The target was a bacterial integron gene cassette protein.

Target sequence: MNEEQARRVVGDINAYLQQKLWFDFEVMEYQGDTLTIMGSLDISAPHDVEIRFKGVFFVSLPLEWKTDTATPPLRLMAGEEAVGLNQRFKVEQGHHIFRFTPEYYPEDFGCLVCAQAVSFEVMTPVS

Starting minibinder: MKRRIYIVRAELENEEGDEIKLVILRSIPDSDEESEEAEEEFREAVEELIEALVDSDSWELIGEEDYLEIVEVN

Co-folded model of the target and the binder:
């Protein structure tokens, strides 16, 4: 997945998420090289969306957080900030750095996923 | 291809009773070369992250667990 594709998917994820006022996020599972984050509107119901990162290189996340969707909940990092992180963690070529925006956490340095690809799936309610 | 996954799980609590449970993970190729060096750098970065959280707001480290896994990636 190249940078343009990653930006497009992140844009699609945010377009979905920003249809609601907030989401609760949780690390659902990590298996193989795939990290799955689930997003929920009602924590007592089945979750509403899964965000999947493939080819994970590093992760720094809270296990659960909440995000006000007035601004994009997920960002693809770019420019000098991305270069600094790539150098610090010796990121291999072909990875992108994604950032979640949690509420009520100190300084936002711990909500990063470095991975080769991102995708998402909106859950279908069972009726 | 095999990769080494370094995982740290840390639990922090503040005076208000809020909890932060963190997962810090790094994946490197499973090879002799540079794996020990990368492991040290990962652990140092994890320690810096935890120290920043403890220093930035009355957060207390109340639990920490680390481990290594070797996984196959296709």

All structures and outcomes described here are computed predictions, untested by experiment.

## Variant 1: V23K/L53M

Binder Val23, in strand 2, paired backbones with target Leu61 and touched Leu63; Leu53, in the binder's helix, met target Pro106 and Phe109. The variant scored below the starting design, which remained the template. No reliable binding mode emerged, perhaps because lysine brought charge into a nonpolar site.

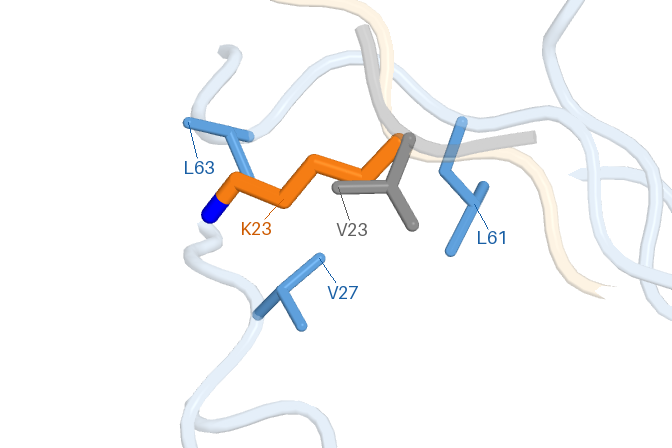
V23K overlaid on the earlier pose near target Val27, Leu61 and Leu63, with the old side chain gray, the new orange and the target blue. In every panel, a dashed line is a polar contact in that particular model; the text follows the consensus of the predictions, so the two can differ.

## Variant 2: P29A/E48D/L53F

Binder Pro29 touched target Glu92, Glu48 formed a salt bridge with target Arg88, and Leu53 met target Pro106 and Phe109. Predicted affinity was essentially unchanged, and the template stayed. Ala29 lost its contact, but Asp48 kept the bridge and Phe53 still reached Phe109, suggesting tolerance for similar chemistry in the helix.

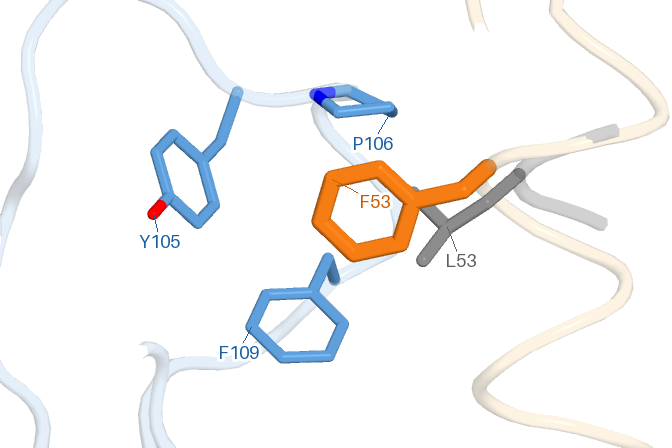
L53F beside target Tyr105, Pro106 and Phe109.

## Variant 3: R3G/E41R/E48R

Binder Arg3, Glu41 and Glu48 formed salt bridges with target Glu92, Lys90 and Arg88, respectively. The mutations brought a large predicted loss and were dropped. The binder could not be placed with confidence, plausibly because one attraction had vanished and two had become repulsions.

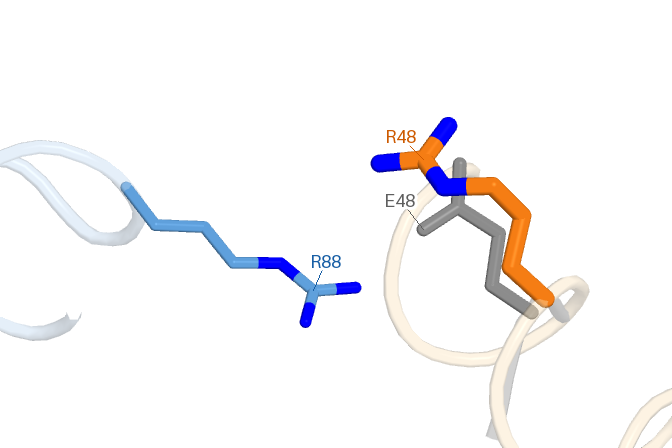
E48R overlaid on the earlier pose beside target Arg88.

## Variant 4: R3E/L25A/L53A

Binder Leu25 lay against target Tyr30 and Val59, while Arg3 paired with target Glu92 and Leu53 met target Pro106 and Phe109. This variant scored far below the template and gave no dependable complex. Charge reversal and the loss of hydrophobic bulk could both have contributed.

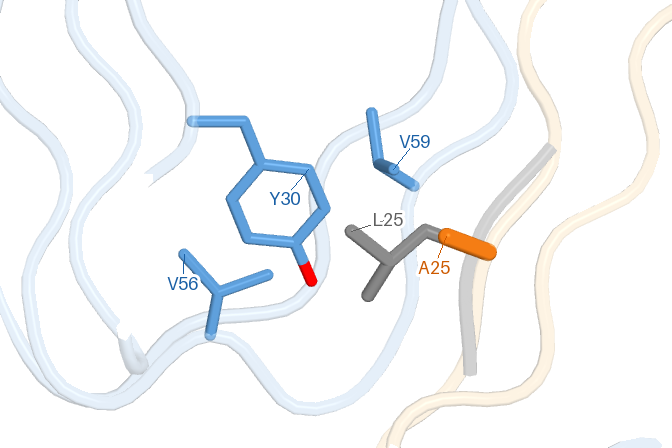
L25A near target Tyr30, Val56 and Val59.

## Variant 5: V73R

Val73, in binder strand 3, rested against target Asp33. Arginine was expected to enhance affinity, and this variant became the template. Arg73 formed a salt bridge with Asp33, hydrogen-bonded to target His95 and the backbone of Gly55 and Val56, and touched Gln116. A long, positive hydrogen-bond donor apparently suited this polar site better than valine.

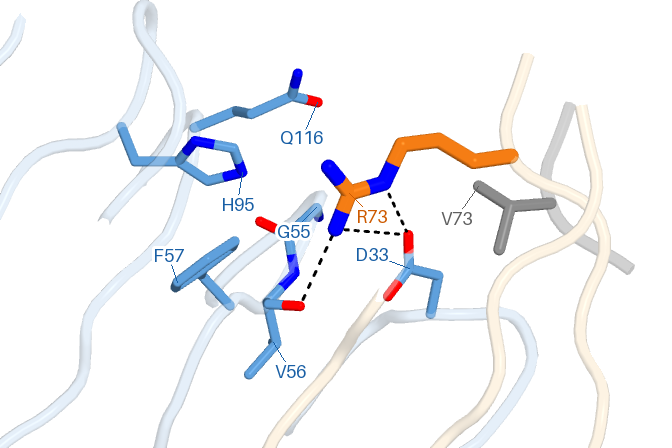
V73R among target Asp33, Gly55, Val56, Phe57, His95 and Gln116.

## Variant 6: L25E/E69L

Binder Leu25 contacted target Tyr30, Val56 and Val59, whereas Glu69 only grazed Tyr30. The variant badly underperformed in silico and was discarded. Its placement was uncertain; the cost of burying a carboxylate at position 25 was the likelier cause, although neither mutation was tried alone.

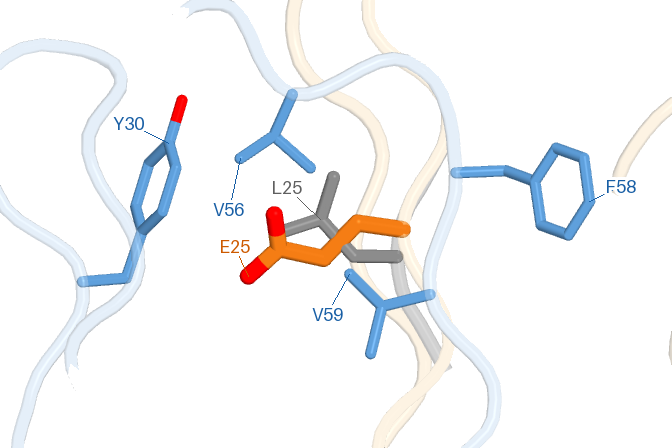
L25E overlaid on the earlier pose near target Tyr30, Val56, Phe58 and Val59.

## Variant 7: V23I/L53V/R73V

Binder Val23 touched target Leu63, Leu53 met target Phe109, and Arg73 held the polar network around target Asp33. The variant scored about level with the template, which was retained. Val73 lost that network, Val53 kept Phe109, and Ile23 added packing against target Leu61. Since arginine alone had helped, the other mutations may have offset its removal.

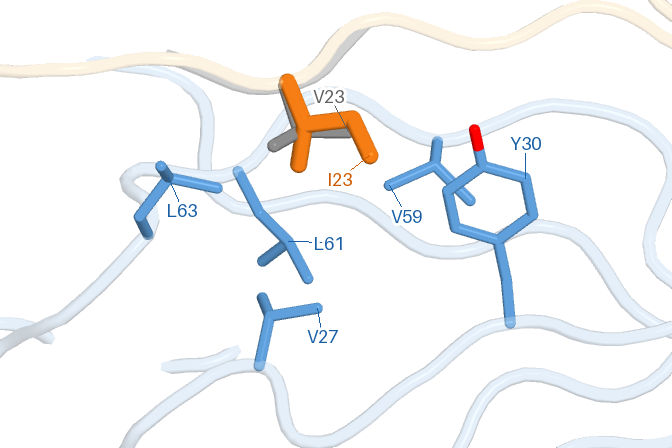
V23I among target Val27, Tyr30, Val59, Leu61 and Leu63.

## Variant 8: I5V/K21R

Ile5, in binder strand 1, touched target Tyr30; Lys21, in strand 2, paired backbones with target Leu63. A predicted gain made this the new template. Both replacements kept those interactions, and binder Leu22 regained contact with target Pro62, but the contacts offered no clear explanation.

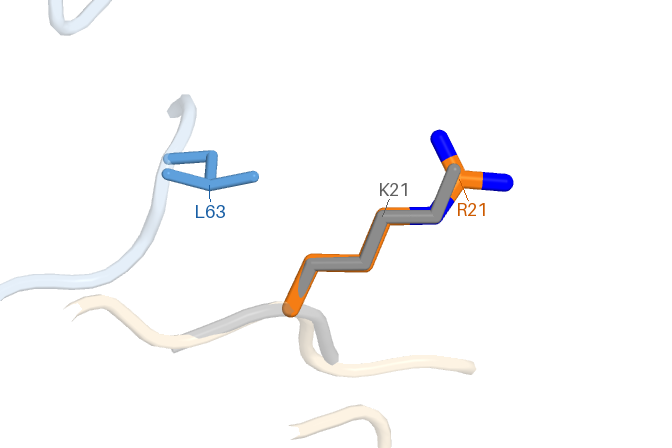
K21R beside target Leu63.

## Variant 9: I7R/V23I/L49Q

Binder Ile7 leaned on target Tyr30, Val23 met target Leu61 and Leu63, and Leu49 grazed target Ser60. The combination was expected to reduce affinity sharply and was dropped. Ile23 preserved its contacts, while Arg7 and Gln49 only brushed the target. As V23I had appeared in a neutral variant, the two polar substitutions were the stronger suspects.

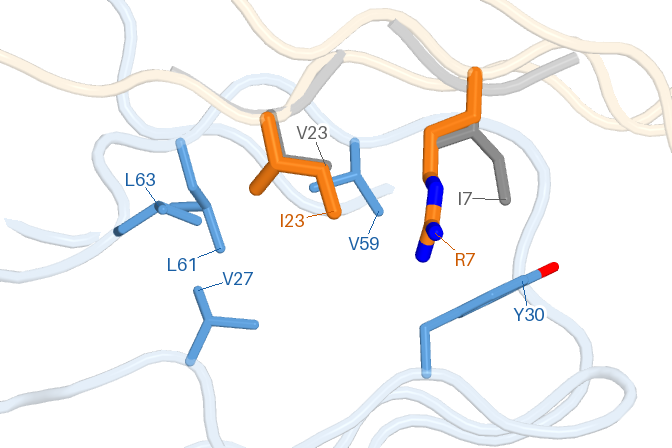
V23I and I7R near target Val27, Tyr30, Val59, Leu61 and Leu63.

## Variant 10: V5W/L22I/L53T

Binder Val5, Leu22 and Leu53 touched target Tyr30, Pro62 and Phe109, respectively. The variant fell far below the template in silico, with no trustworthy binding mode. Tryptophan's bulk, isoleucine's branching or threonine's polarity could each have disturbed the fit.

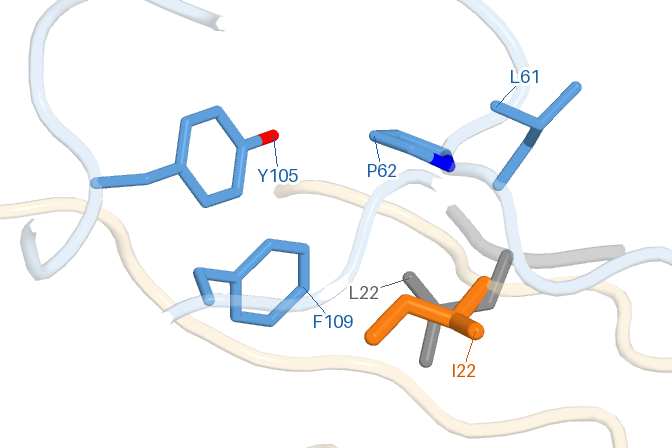
L22I near target Leu61, Pro62, Tyr105 and Phe109.

## Variant 11: V5L/I24K

Binder Val5 contacted target Tyr30, and Ile24 lightly touched target Val59 and Ser60. A large predicted loss left the template in place. Lys24 hydrogen-bonded to Ser60, but Leu5 left Tyr30 and binder Leu22 lost target Pro62. The new bond probably could not repay the lost packing and the cost of desolvating lysine.

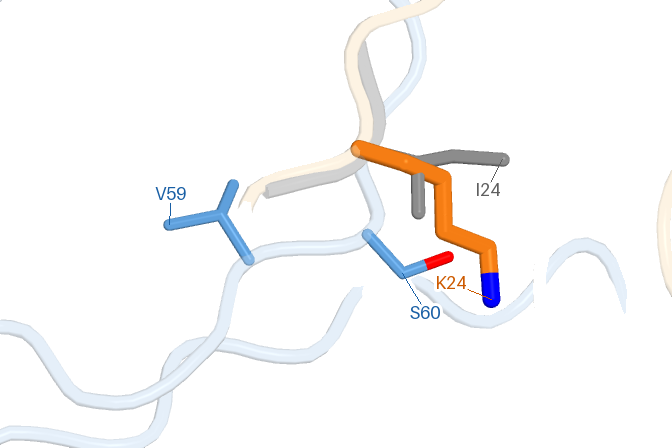
I24K beside target Val59 and Ser60.

## Variant 12: I7M/L25F/S27H

Binder Ile7 and Leu25 both touched target Tyr30, and Leu25 and Ser27 paired backbones with target Val59 and Phe57, respectively. The variant scored far below the template. No convincing complex formed, possibly because larger rings crowded the paired strands.

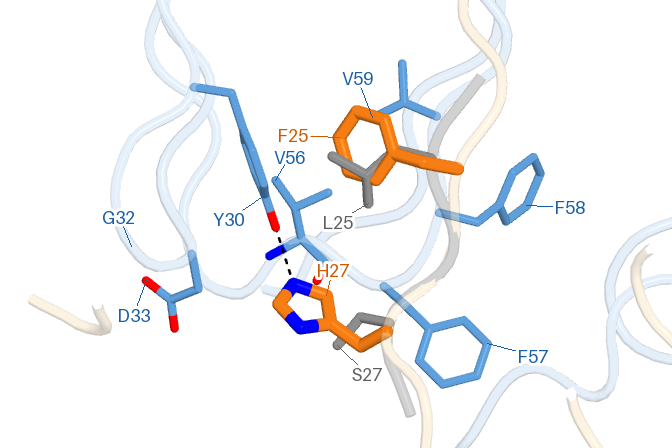
L25F and S27H near target Tyr30, Asp33, Val56, Phe57 and Val59.

## Variant 13: R26K

Binder Arg26 lay against target Phe57 and hydrogen-bonded to the backbone of target Phe89. Predicted affinity hardly moved, and the template kept arginine. Lysine reproduced both interactions, suggesting that either long, basic side chain would serve.

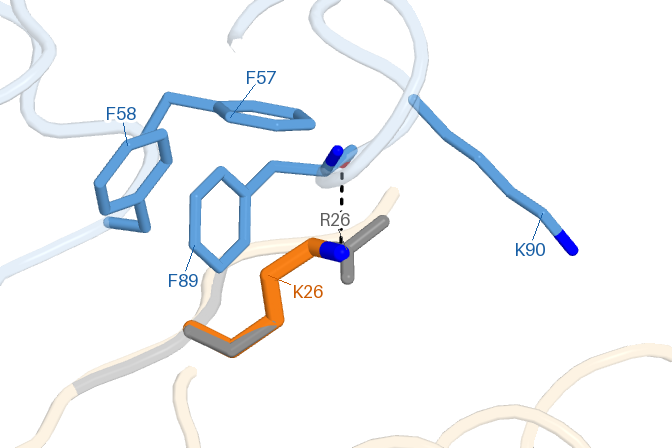
R26K near target Phe57, Phe58, Phe89 and Lys90.

## Variant 14: V23L/I24F/A52I

Binder Val23 met target Leu61 and Leu63, Ile24 grazed target Val59 and Ser60, and Ala52 made no lasting contact. The variant outperformed the template in silico and replaced it. Leu23 reached Val59, Phe24 settled against Ser60, and Ile52 touched target Pro106 and Asp108. Together, the larger hydrophobes probably filled gaps, although binder Val5 and Ile7 lost target Tyr30.

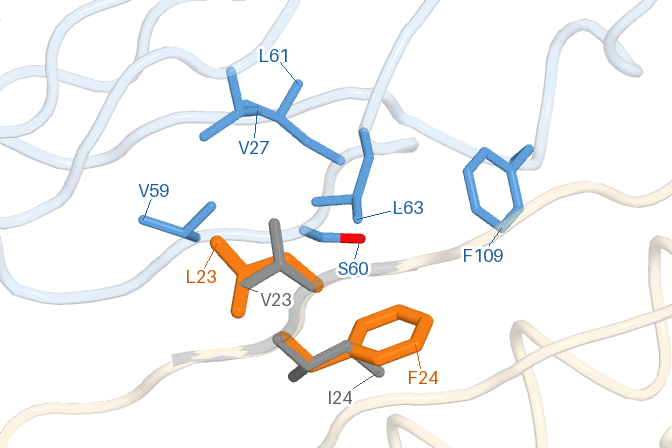
V23L and I24F among target Val27, Val59, Ser60, Leu61, Leu63 and Phe109.

## Variant 15: Y6F/L25I/P29K

Binder Leu25 contacted target Tyr30 and Val59; Tyr6 and Pro29 had no consistent target partners in this template. The mutations were expected to enhance affinity and were carried forward. Ile25 kept its contacts, Phe6 made none, and Lys29 brushed target Glu92. Binder Val5 and Ile7 regained Tyr30, and Arg21 formed a salt bridge with target Glu64, suggesting better seating that no single mutation could claim.

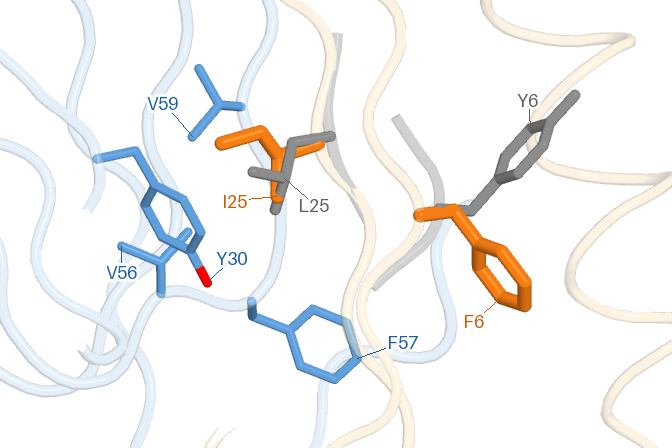
L25I and Y6F with target Tyr30, Val56, Phe57 and Val59.

## Variant 16: E16K/Y67E/E69I

Binder Glu16, in a loop, and Tyr67, in strand 3, lacked stable target contacts, while Glu69 skimmed target Tyr30. The variant scored on a par with the template and was not adopted. The new residues remained peripheral, which likely explained the tolerance, although binder Arg21 lost its bridge to target Glu64.

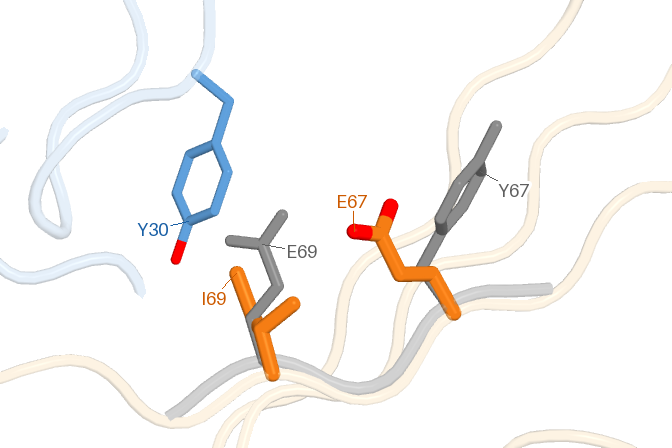
E69I and Y67E with target Tyr30.

## Variant 17: L23E/S27L/L49V

Binder Leu23 nestled among target Val27, Val59 and Leu63, binder Ser27 paired with target Phe57, and Leu49 touched target Phe109. The predicted loss was large, so the template stood. The binding mode was unresolved. As with lysine earlier, charge at position 23 was a plausible cause, though the other mutations may have contributed.

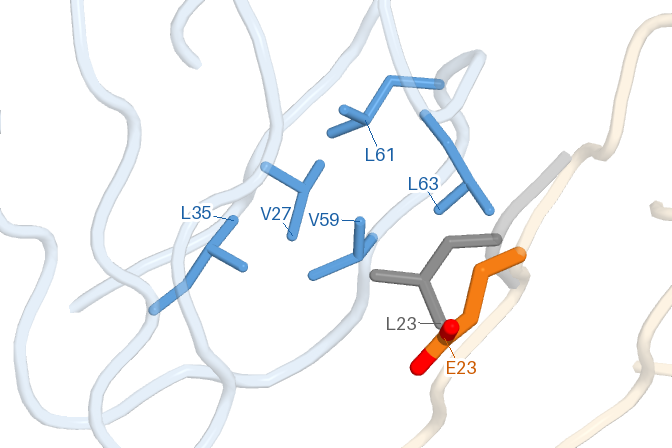
L23E overlaid on the earlier pose among target Val27, Leu35, Val59, Leu61 and Leu63.

## Variant 18: M1P/A45I/E69I

Binder Met1 had no regular target contact, Ala45 grazed target Arg88 and Phe89, and Glu69 skimmed target Tyr30. This variant scored above the template and succeeded it. Ile45 packed against target Phe58 and Phe89, and binder Phe42 also reached Phe58, while Pro1 and Ile69 added no contacts. Better coverage of this aromatic patch was a likely reason, though A45I was not isolated.

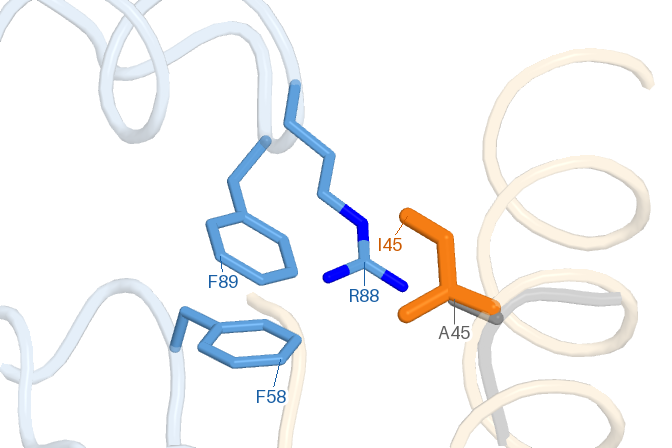
A45I beside target Phe58, Arg88 and Phe89.

## The final design

Variant 18 was the best overall and scored far above the start, having accumulated M1P/I5V/Y6F/K21R/V23L/I24F/L25I/P29K/A45I/A52I/E69I/V73R.

Final sequence: PKRRVFIVRAELENEEGDEIRLLFIRSIKDSDEESEEAEEEFREIVEELIEILVDSDSWELIGEEDYLIIVERN

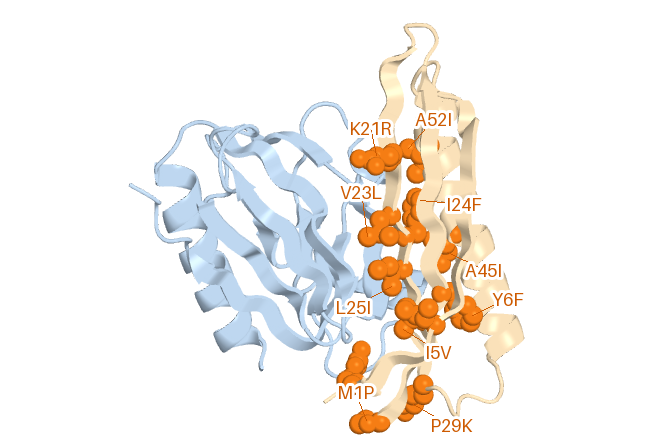
The final complex, with the target pale blue, the binder pale orange and the side chains changed from the start as orange spheres.

The predictions favor a binder whose strand 2 pairs, through the backbones of positions 21, 23, 25 and 27, with target Leu63, Leu61, Val59 and Phe57. Binder positions 23 and 25 suit medium aliphatic side chains, with Val5 and Ile7 helping to cover target Tyr30. Binder Phe24 and the helix hydrophobes Ile45, Leu49, Ile52 and Leu53 cover the surface around target Phe58, Phe89, Pro106 and Phe109.

At the rim, the models favor complementary charges. Binder Arg73 facing target Asp33 has the clearest support, while a base at binder position 3 and acids at 41 and 48 match target Glu92, Lys90 and Arg88. Judging from combined mutations, the predictions disfavor reversing those charges, placing charge at binder positions 7 or 23 to 25, shrinking position 25 to alanine, and adding bulky side chains at 5, 25 or 27.